Designing a minibinder against a cyanobacterial PD-(D/E)XK domain

A tryptophan on a loop is the landmark of this site, lying beside a target helix that offers tyrosines, serines and acidic side chains. The target is a PD-(D/E)XK endonuclease-like domain-containing protein from Cyanophyceae, possibly just one domain of it. Every structure and outcome here is computed, with no affinity measurement behind it.

Target sequence: MDISTGNSINSQVLRLFINADIVAKDKNGNPVLLVDIKTSTKDAQIHTKITDLLAQAHGNIPFGMLADIEKISIFKWGTEHWLEPICVLTTADTLSPYEPEFRKKRIFYDYFVSLMEAWLSDLAYQWQSSHPPFLEEIKKIGLLEKLDHGINEQGVDVVEVKLS

Starting binder, 83 residues: RRRRIERLKEERAQLKFQLIILKLKVYRAAWEIEELEEEEEDEENEEEIEELYEEILLYLEEIKEVKEQLREVEEELAEEEEQ

Here is the predicted structure of the unmutated complex.
Amino acid sequence: MDISTGNSINSQVLRLFINADIVAKDKNGNPVLLVDIKTSTKDAQIHTKITDLLAQAHGNIPFGMLADIEKISIFKWGTEHWLEPICVLTTADTLSPYEPEFRKKRIFYDYFVSLMEAWLSDLAYQWQSSHPPFLEEIKKIGLLEKLDHGINEQGVDVVEVKLS
Amino acid sequence: RRRRIERLKEERAQLKFQLIILKLKVYRAAWEIEELEEEEEDEENEEEIEELYEEILLYLEEIKEVKEQLREVEEELAEEEEQ
Repeated sequence: MDISTGNSINSQVLRLFINADIVAKDKNGNPVLLVDIKTSTKDAQIHTKITDLLAQAHGNIPFGMLADIEKISIFKWGTEHWLEPICVLTTADTLSPYEPEFRKKRIFYDYFVSLMEAWLSDLAYQWQSSHPPFLEEIKKIGLLEKLDHGINEQGVDVVEVKLS
Repeated sequence: RRRRIERLKEERAQLKFQLIILKLKVYRAAWEIEELEEEEEDEENEEEIEELYEEILLYLEEIKEVKEQLREVEEELAEEEEQ
């Protein structure tokens, strides 16, 4: 029963009202990663939003990612301590191949989103580099295989998940 | 036939990546224009700004071309996946 959250279910599709900045989908079109991007590191509720979204999906979306200008924190639903990040990456080290002056420039929200999309796409297909930043870390947590040959979408308010 | 669908999906992903890179180039050029406009006005800065606007126009034309190619690939994928 999803009436209180605005979610709806029909026979094969779960519709979630998710305000995510990026949704990464696997090669079959299934959402596997929700990305929330913040331009400030001082939001006291940073972890709560992404973990609430994963809980709302009930394991149908296995990963969440919270990115700000200092760090990228990755969450995996269903682990013993899933409310805590399982991986934390330095944002500047992650995005410097796509913006070499990341540490020197004021990074606007739309630009930051595009840099994150470039990195996620490079992880999926390795367009620019045989070794995108933190490839082995992303592989170790099981996210790389989910992203492989997938696509990402920007500015998503509703996510549809096939239940079978 | 599945190999054709996989090649079309790869082409779609490559075109989407190209759009991301082109968008980054537009943002970067626009950001440089804003920096130059905050400096003292002189003839060299004004010429540099005009060159950056010309670059943005070229990037926007490339974006238009890539979006058309992407539309064609997406239509082909929709037809193949209906079979």

The binder meets the target with its first helix, running from Ala13 against target Tyr125 to Trp31 against target Phe108. All swaps are in the binder. Residues numbered 98 or higher belong to the target, and lower numbers to the binder unless stated. Each candidate is built on the current lead, initially the starting binder, and compared with it.

Problem: Do K9W, A13V, K16V and E34V leave binding intact?

Solution: No, predicted binding is badly impaired. Trp9 meets His149 but gives up a hydrogen bond to the backbone of target Lys27. Val16 loses the lysine's contact with Ile151, and Gln14 leaves Trp127. Val13 stays against Tyr125, while Val34 only grazes the target. The blame cannot be divided among the swaps.

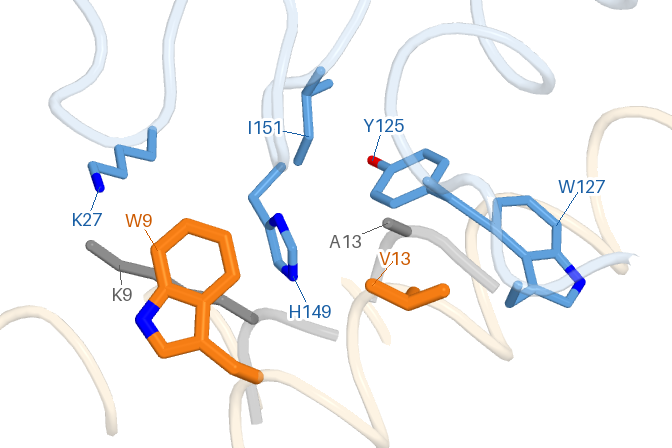
A13V and K9W near target Lys27, Tyr125 and His149, with old side chains gray, new ones orange and target residues blue. Here and below, any dashes link polar atoms that lie close in one sampled model; the text goes by what most predictions agree on, which may be fewer bonds.

Problem: Do A13V and K23E weaken binding?

Solution: Yes, the prediction is far worse, with no reliable bound arrangement. Valine may crowd Tyr125, or Glu23 may be repelled by the acidic target helix, but both are guesses.

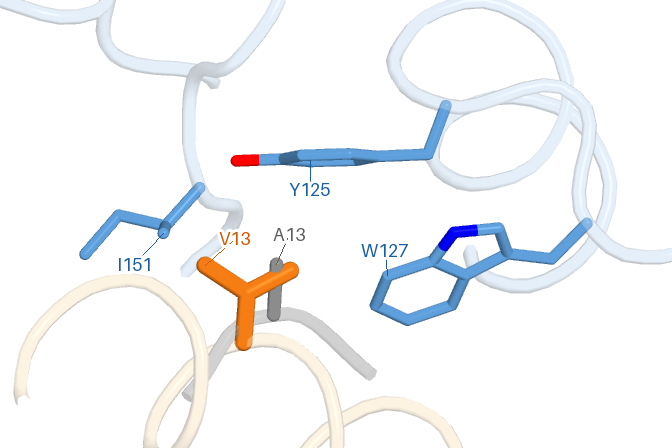
A13V with target Tyr125, Trp127 and Ile151.

Problem: Estimate whether F17Y and L24I improve, impair or maintain binding.

Solution: They likely improve it, and this becomes the current lead. Tyr17 loses contact with Ala118 but keeps a ring against Ser121 and Trp127, and adds a hydrogen bond to Gln128. Ile24 meets Tyr111, Ser114 and Leu115, as leucine does. The new bond is a plausible cause, though neither swap is tested alone.

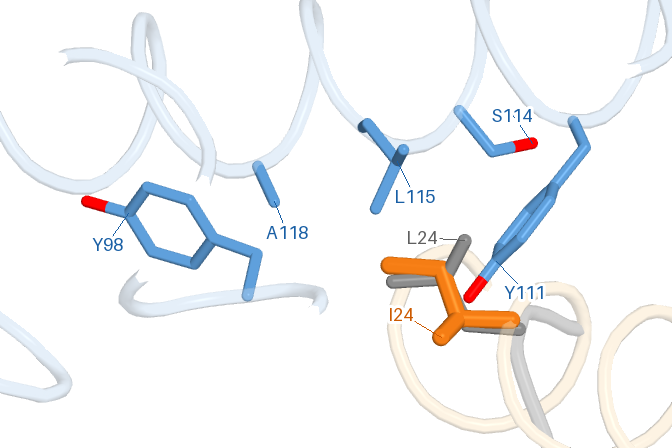
L24I beside target Tyr111, Ser114 and Leu115.

Problem: Does binding survive A13F, Y17H, Y27F and R28E?

Solution: No, it is predicted to suffer greatly, and the binder finds no convincing placement. Glu28 puts an acid where arginine pairs with Glu99, and Phe13 adds bulk beside Tyr125. Either could hurt, as could changing the two tyrosines.

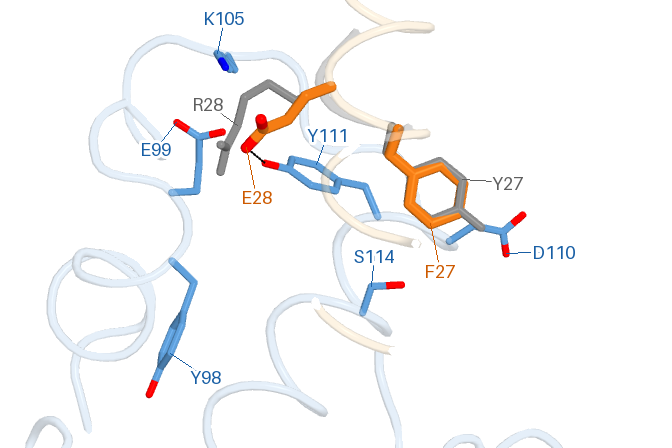
Y27F and R28E near target Glu99, Lys105, Asp110 and Tyr111.

Problem: Do R12H, Q14E, I24V and E34L weaken binding?

Solution: Yes, in the model they do. Leu34 cannot keep glutamate's salt bridge to Arg106. Val24 retains its neighbours but may fill the space less well, and positions 12 and 14 keep their contacts.

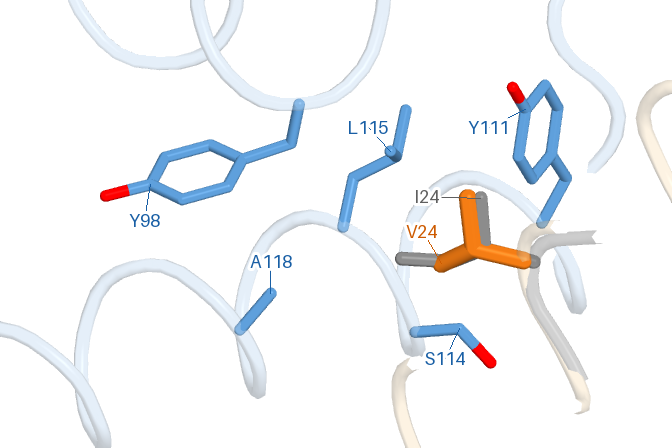
I24V beside target Tyr111, Ser114 and Leu115.

Problem: Should Y17F, I24K, Y27F and R28K improve, impair or maintain binding?

Solution: They likely impair it severely. Phe17 cannot hydrogen-bond to Gln128. Lys24 bonds to the Tyr98 backbone but brings a charge against greasy Leu115, which may be costly. Lys28 preserves the Glu99 salt bridge, and new packing by Phe27 and Trp31 does not compensate.

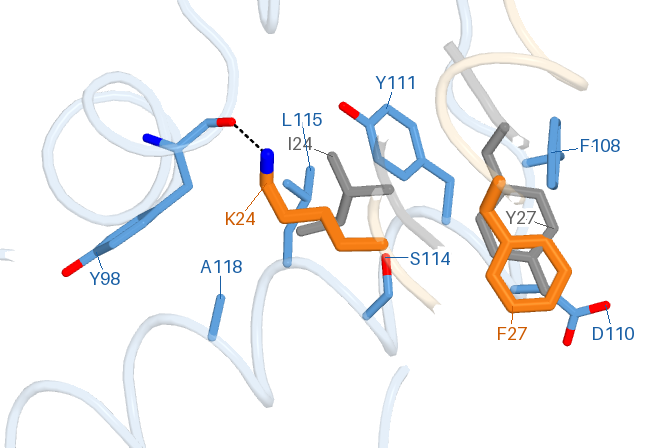
I24K and Y27F among target Tyr98, Phe108, Tyr111 and Leu115.

Problem: Do Y17L, I20V, I24L and Y27W leave binding intact?

Solution: No, they impair predicted binding. Leu17 loses the Gln128 hydrogen bond, and Trp27 trades Asp110 and Ser114 for Phe108. Val20 and Leu24 stay against the target helix, so keeping positions hydrophobic is not sufficient.

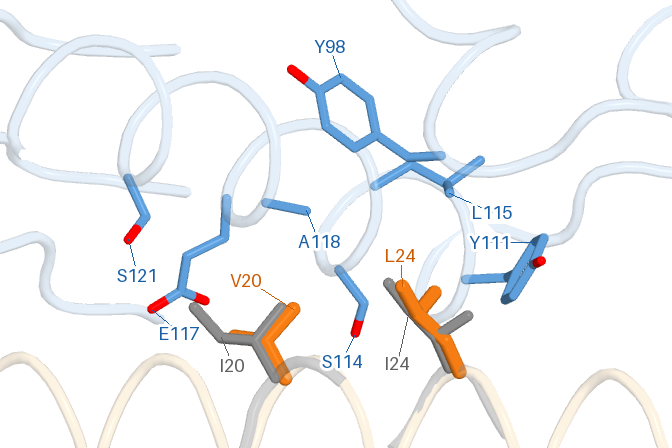
I24L and I20V along target Tyr111, Ser114, Leu115 and Ala118.

Problem: Do A13M, I20R, K23I and E34V weaken binding?

Solution: Yes, sharply in the prediction, which yields no trustworthy complex. Methionine may be too large beside Tyr125, and arginine may fit poorly against Ala118. Valine at 34 also rules out the Arg106 salt bridge.

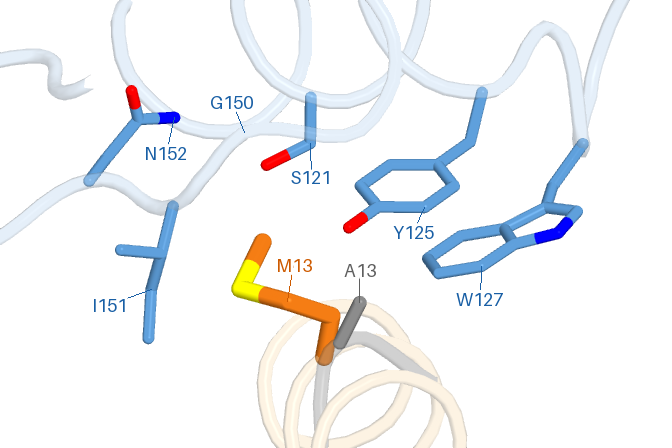
A13M near target Tyr125, Trp127 and Ile151.

Problem: Estimate the effect of Q14W, Y17M, Y27R and R28W on binding.

Solution: A large impairment is likely. Trp14 stays on Trp127, and Met17 packs broadly but lacks the Gln128 hydrogen bond. Arg27 leaves Asp110 and Ser114, while Trp28 replaces a salt bridge with hydrogen bonds to Glu99 and Tyr111. Fresh contacts elsewhere do not rescue the candidate.

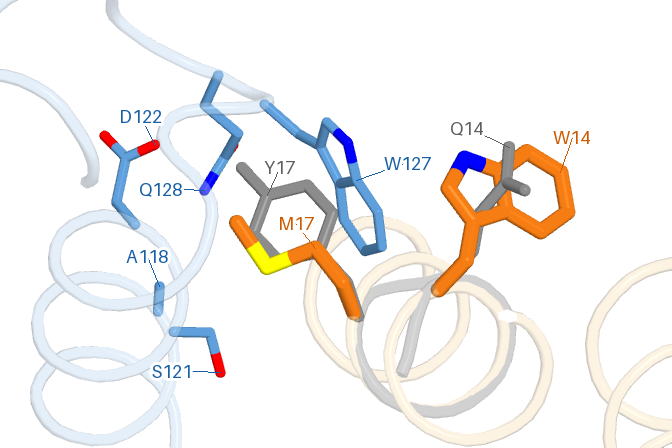
Y17M and Q14W around target Ser121, Trp127 and Gln128.

Problem: Do Q14F and K23M leave binding intact?

Solution: Yes, predicted binding is essentially untouched. Phe14 rests on Trp127 as glutamine does, and position 23 only skims the target either way. With no gain, the current lead stays.

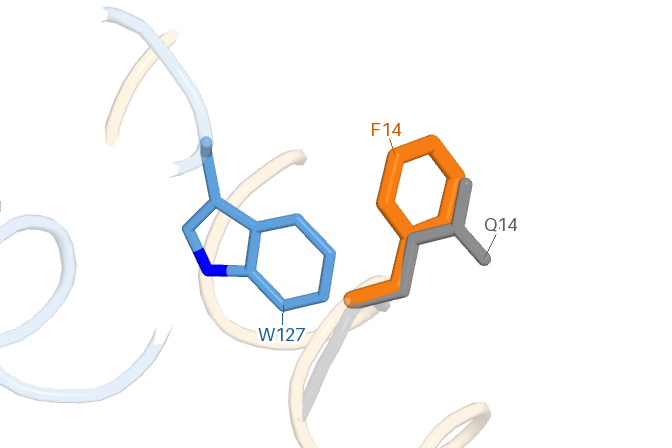
Q14F beside target Trp127.

Problem: Do E10I and Y17L weaken binding?

Solution: No, modelled binding looks unaffected, and neither swap is kept. Ile10 remains peripheral, and Leu17 holds Trp127 while losing Ser121 and the Gln128 bond. Ala13 now reaches Trp127, perhaps compensating. Tyr17 is therefore dispensable in this setting.

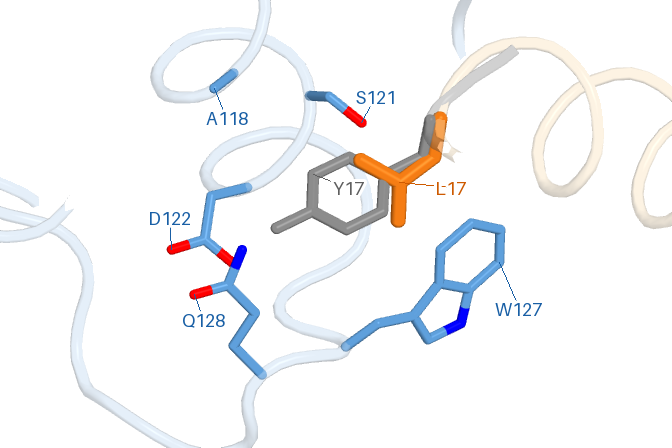
Y17L near target Ser121, Trp127 and Gln128.

Problem: Estimate whether E10Y, Q14R, R28A and E48R improve, impair or maintain binding.

Solution: They likely improve it, and all four enter the current lead. Tyr10 packs against Tyr125 and Trp127, which glutamate only brushes, and Arg14 keeps the Trp127 contact. Ala13 gains Trp127, and Tyr17 gains Ala118 and a hydrogen bond to Asp122, though Ile24 loses Tyr111. Ala28 surrenders the Glu99 salt bridge and Tyr98 backbone bond but removes a positive charge near Lys105. Arg48, on the second helix, makes no lasting contact. Closer packing around Trp127 may explain the gain.

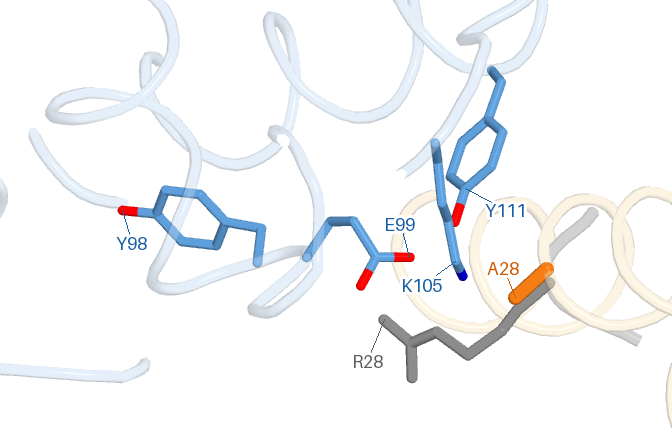
R28A near target Tyr98, Glu99, Lys105 and Tyr111.

Problem: Does binding survive I20T and E68A?

Solution: Yes, the prediction hardly moves, so the current lead stands. Threonine, branched like isoleucine, keeps Ser114, Glu117 and Ala118, a partly polar patch that may accommodate its hydroxyl. Position 68 lies outside the interface.

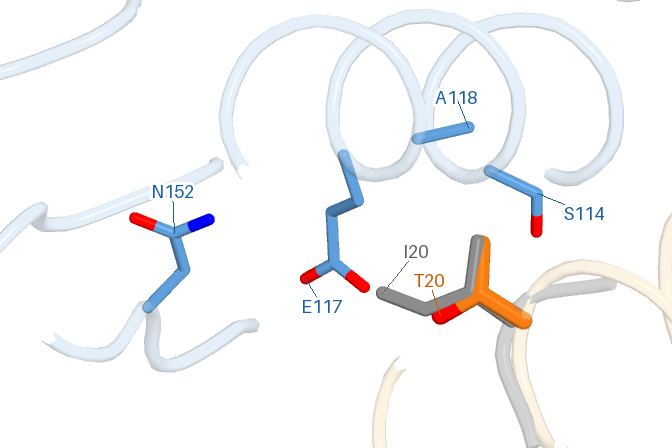
I20T beside target Ser114, Glu117 and Ala118.

Problem: Do E37R and E40P weaken binding?

Solution: No, computed binding looks unaffected. Neither position, at the helix end and in the following loop, holds the target. Glu35 and Glu38 gain salt bridges to Arg106 and Ile20 loses Ser114, with no net benefit, so the swaps are dropped.

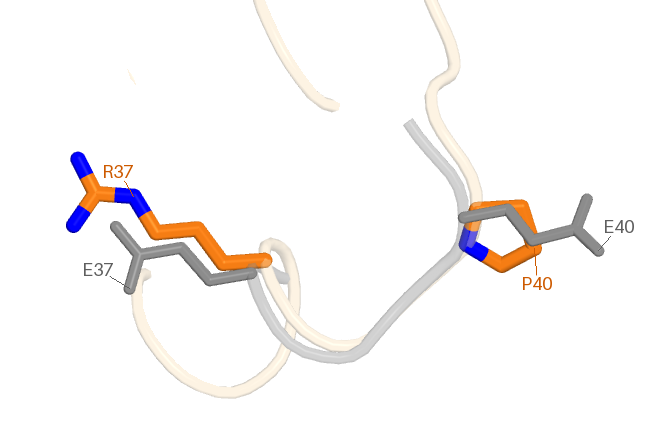
E37R and E40P, with no target residue close enough to draw.

Problem: Should R12Y, Y17Q, K23N and Y27L improve, impair or maintain binding?

Solution: They likely impair it greatly. Gln17 bonds to Ser121 but loses Ala118, Asp122 and Gln128, and Leu27 loses Phe108 and Ser114. Tyr12 gains packing on Ile151, while Asn23 stays marginal. Removing both interface tyrosines probably outweighs that gain.

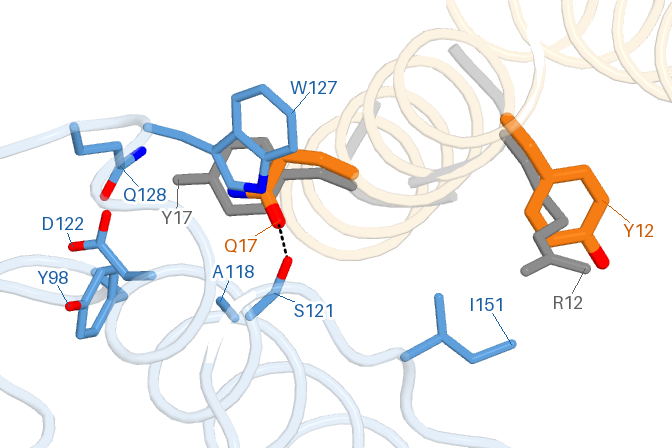
Y17Q and R12Y with target Ser121, Asp122, Trp127 and Ile151.

Problem: Do Y10I and A28R leave binding intact?

Solution: No, they are predicted to impair it. Ile10 meets His149 instead of Tyr125 and Trp127, and Ala13 also loses Trp127. Arg28 recovers the Glu99 salt bridge along with the like charge near Lys105. This suggests that Tyr10, Ala28 or both help the current lead.

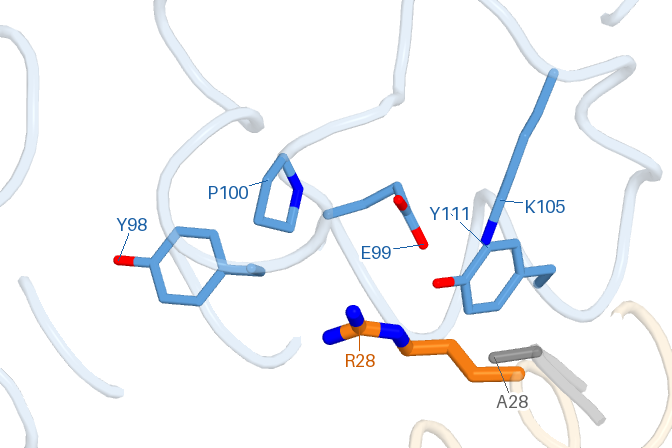
A28R near target Glu99, Lys105 and Tyr111.

Problem: Do R14I and Y17L weaken binding?

Solution: Yes, predicted binding falls steeply. Both side chains still touch Trp127, but Leu17 loses Ala118, Ser121 and the hydrogen bonds to Asp122 and Gln128. A salt bridge from Glu34 to Arg106 does not make up for it. Y17L is tolerated alongside E10I on the earlier lead, so either Tyr17 now matters more or R14I adds its own cost.

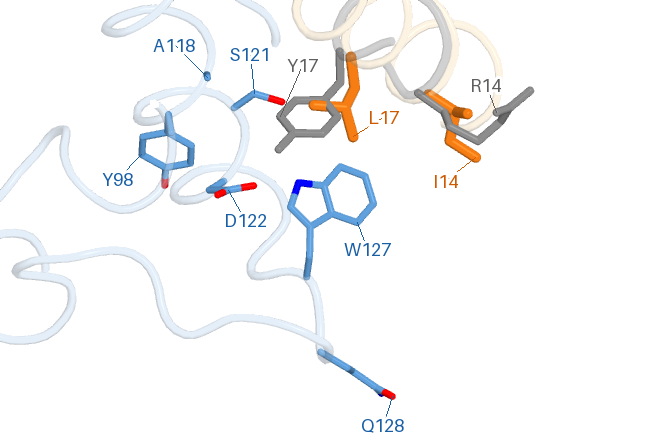
Y17L and R14I around target Asp122, Trp127 and Gln128.

The best design carries E10Y, Q14R, F17Y, L24I, R28A and E48R. Its predicted binding is far better than the start's, and its interface is modelled with confidence.

Final sequence: RRRRIERLKYERARLKYQLIILKIKVYAAAWEIEELEEEEEDEENEERIEELYEEILLYLEEIKEVKEQLREVEEELAEEEEQ

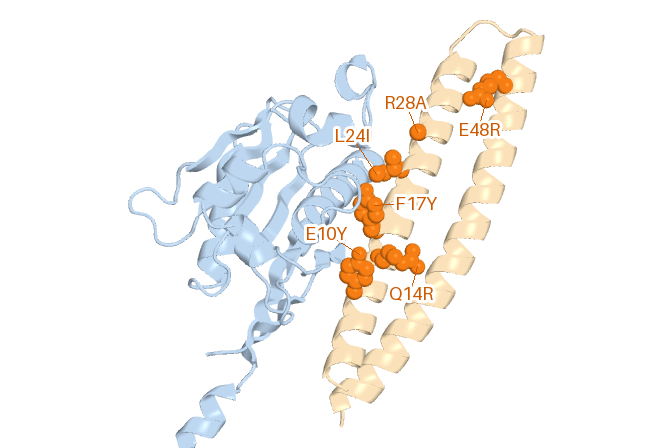
The final complex, with the target pale blue, the binder pale orange and changed side chains as orange spheres.

What does this target want? The predictions favor a helix that surrounds Trp127, with an aromatic ring at 10, alanine at 13 and a tyrosine at 17 that both packs and hydrogen-bonds to Asp122 and Gln128. Position 14 is more permissive, accepting glutamine, phenylalanine or arginine, and Lys16 rests on Ile151. Along the target helix, they favor isoleucine or threonine at 20, isoleucine at 24 and tyrosine at 27, followed by Trp31 against Lys105 and the Arg106 backbone. Position 28 can be small, and extra salt bridges do not reliably help.

The predictions discourage enlarging Ala13, placing a charge at 20 or 24, and replacing Tyr27. Every such candidate fares worse, but each carries other swaps too, so these are cautions drawn from combinations.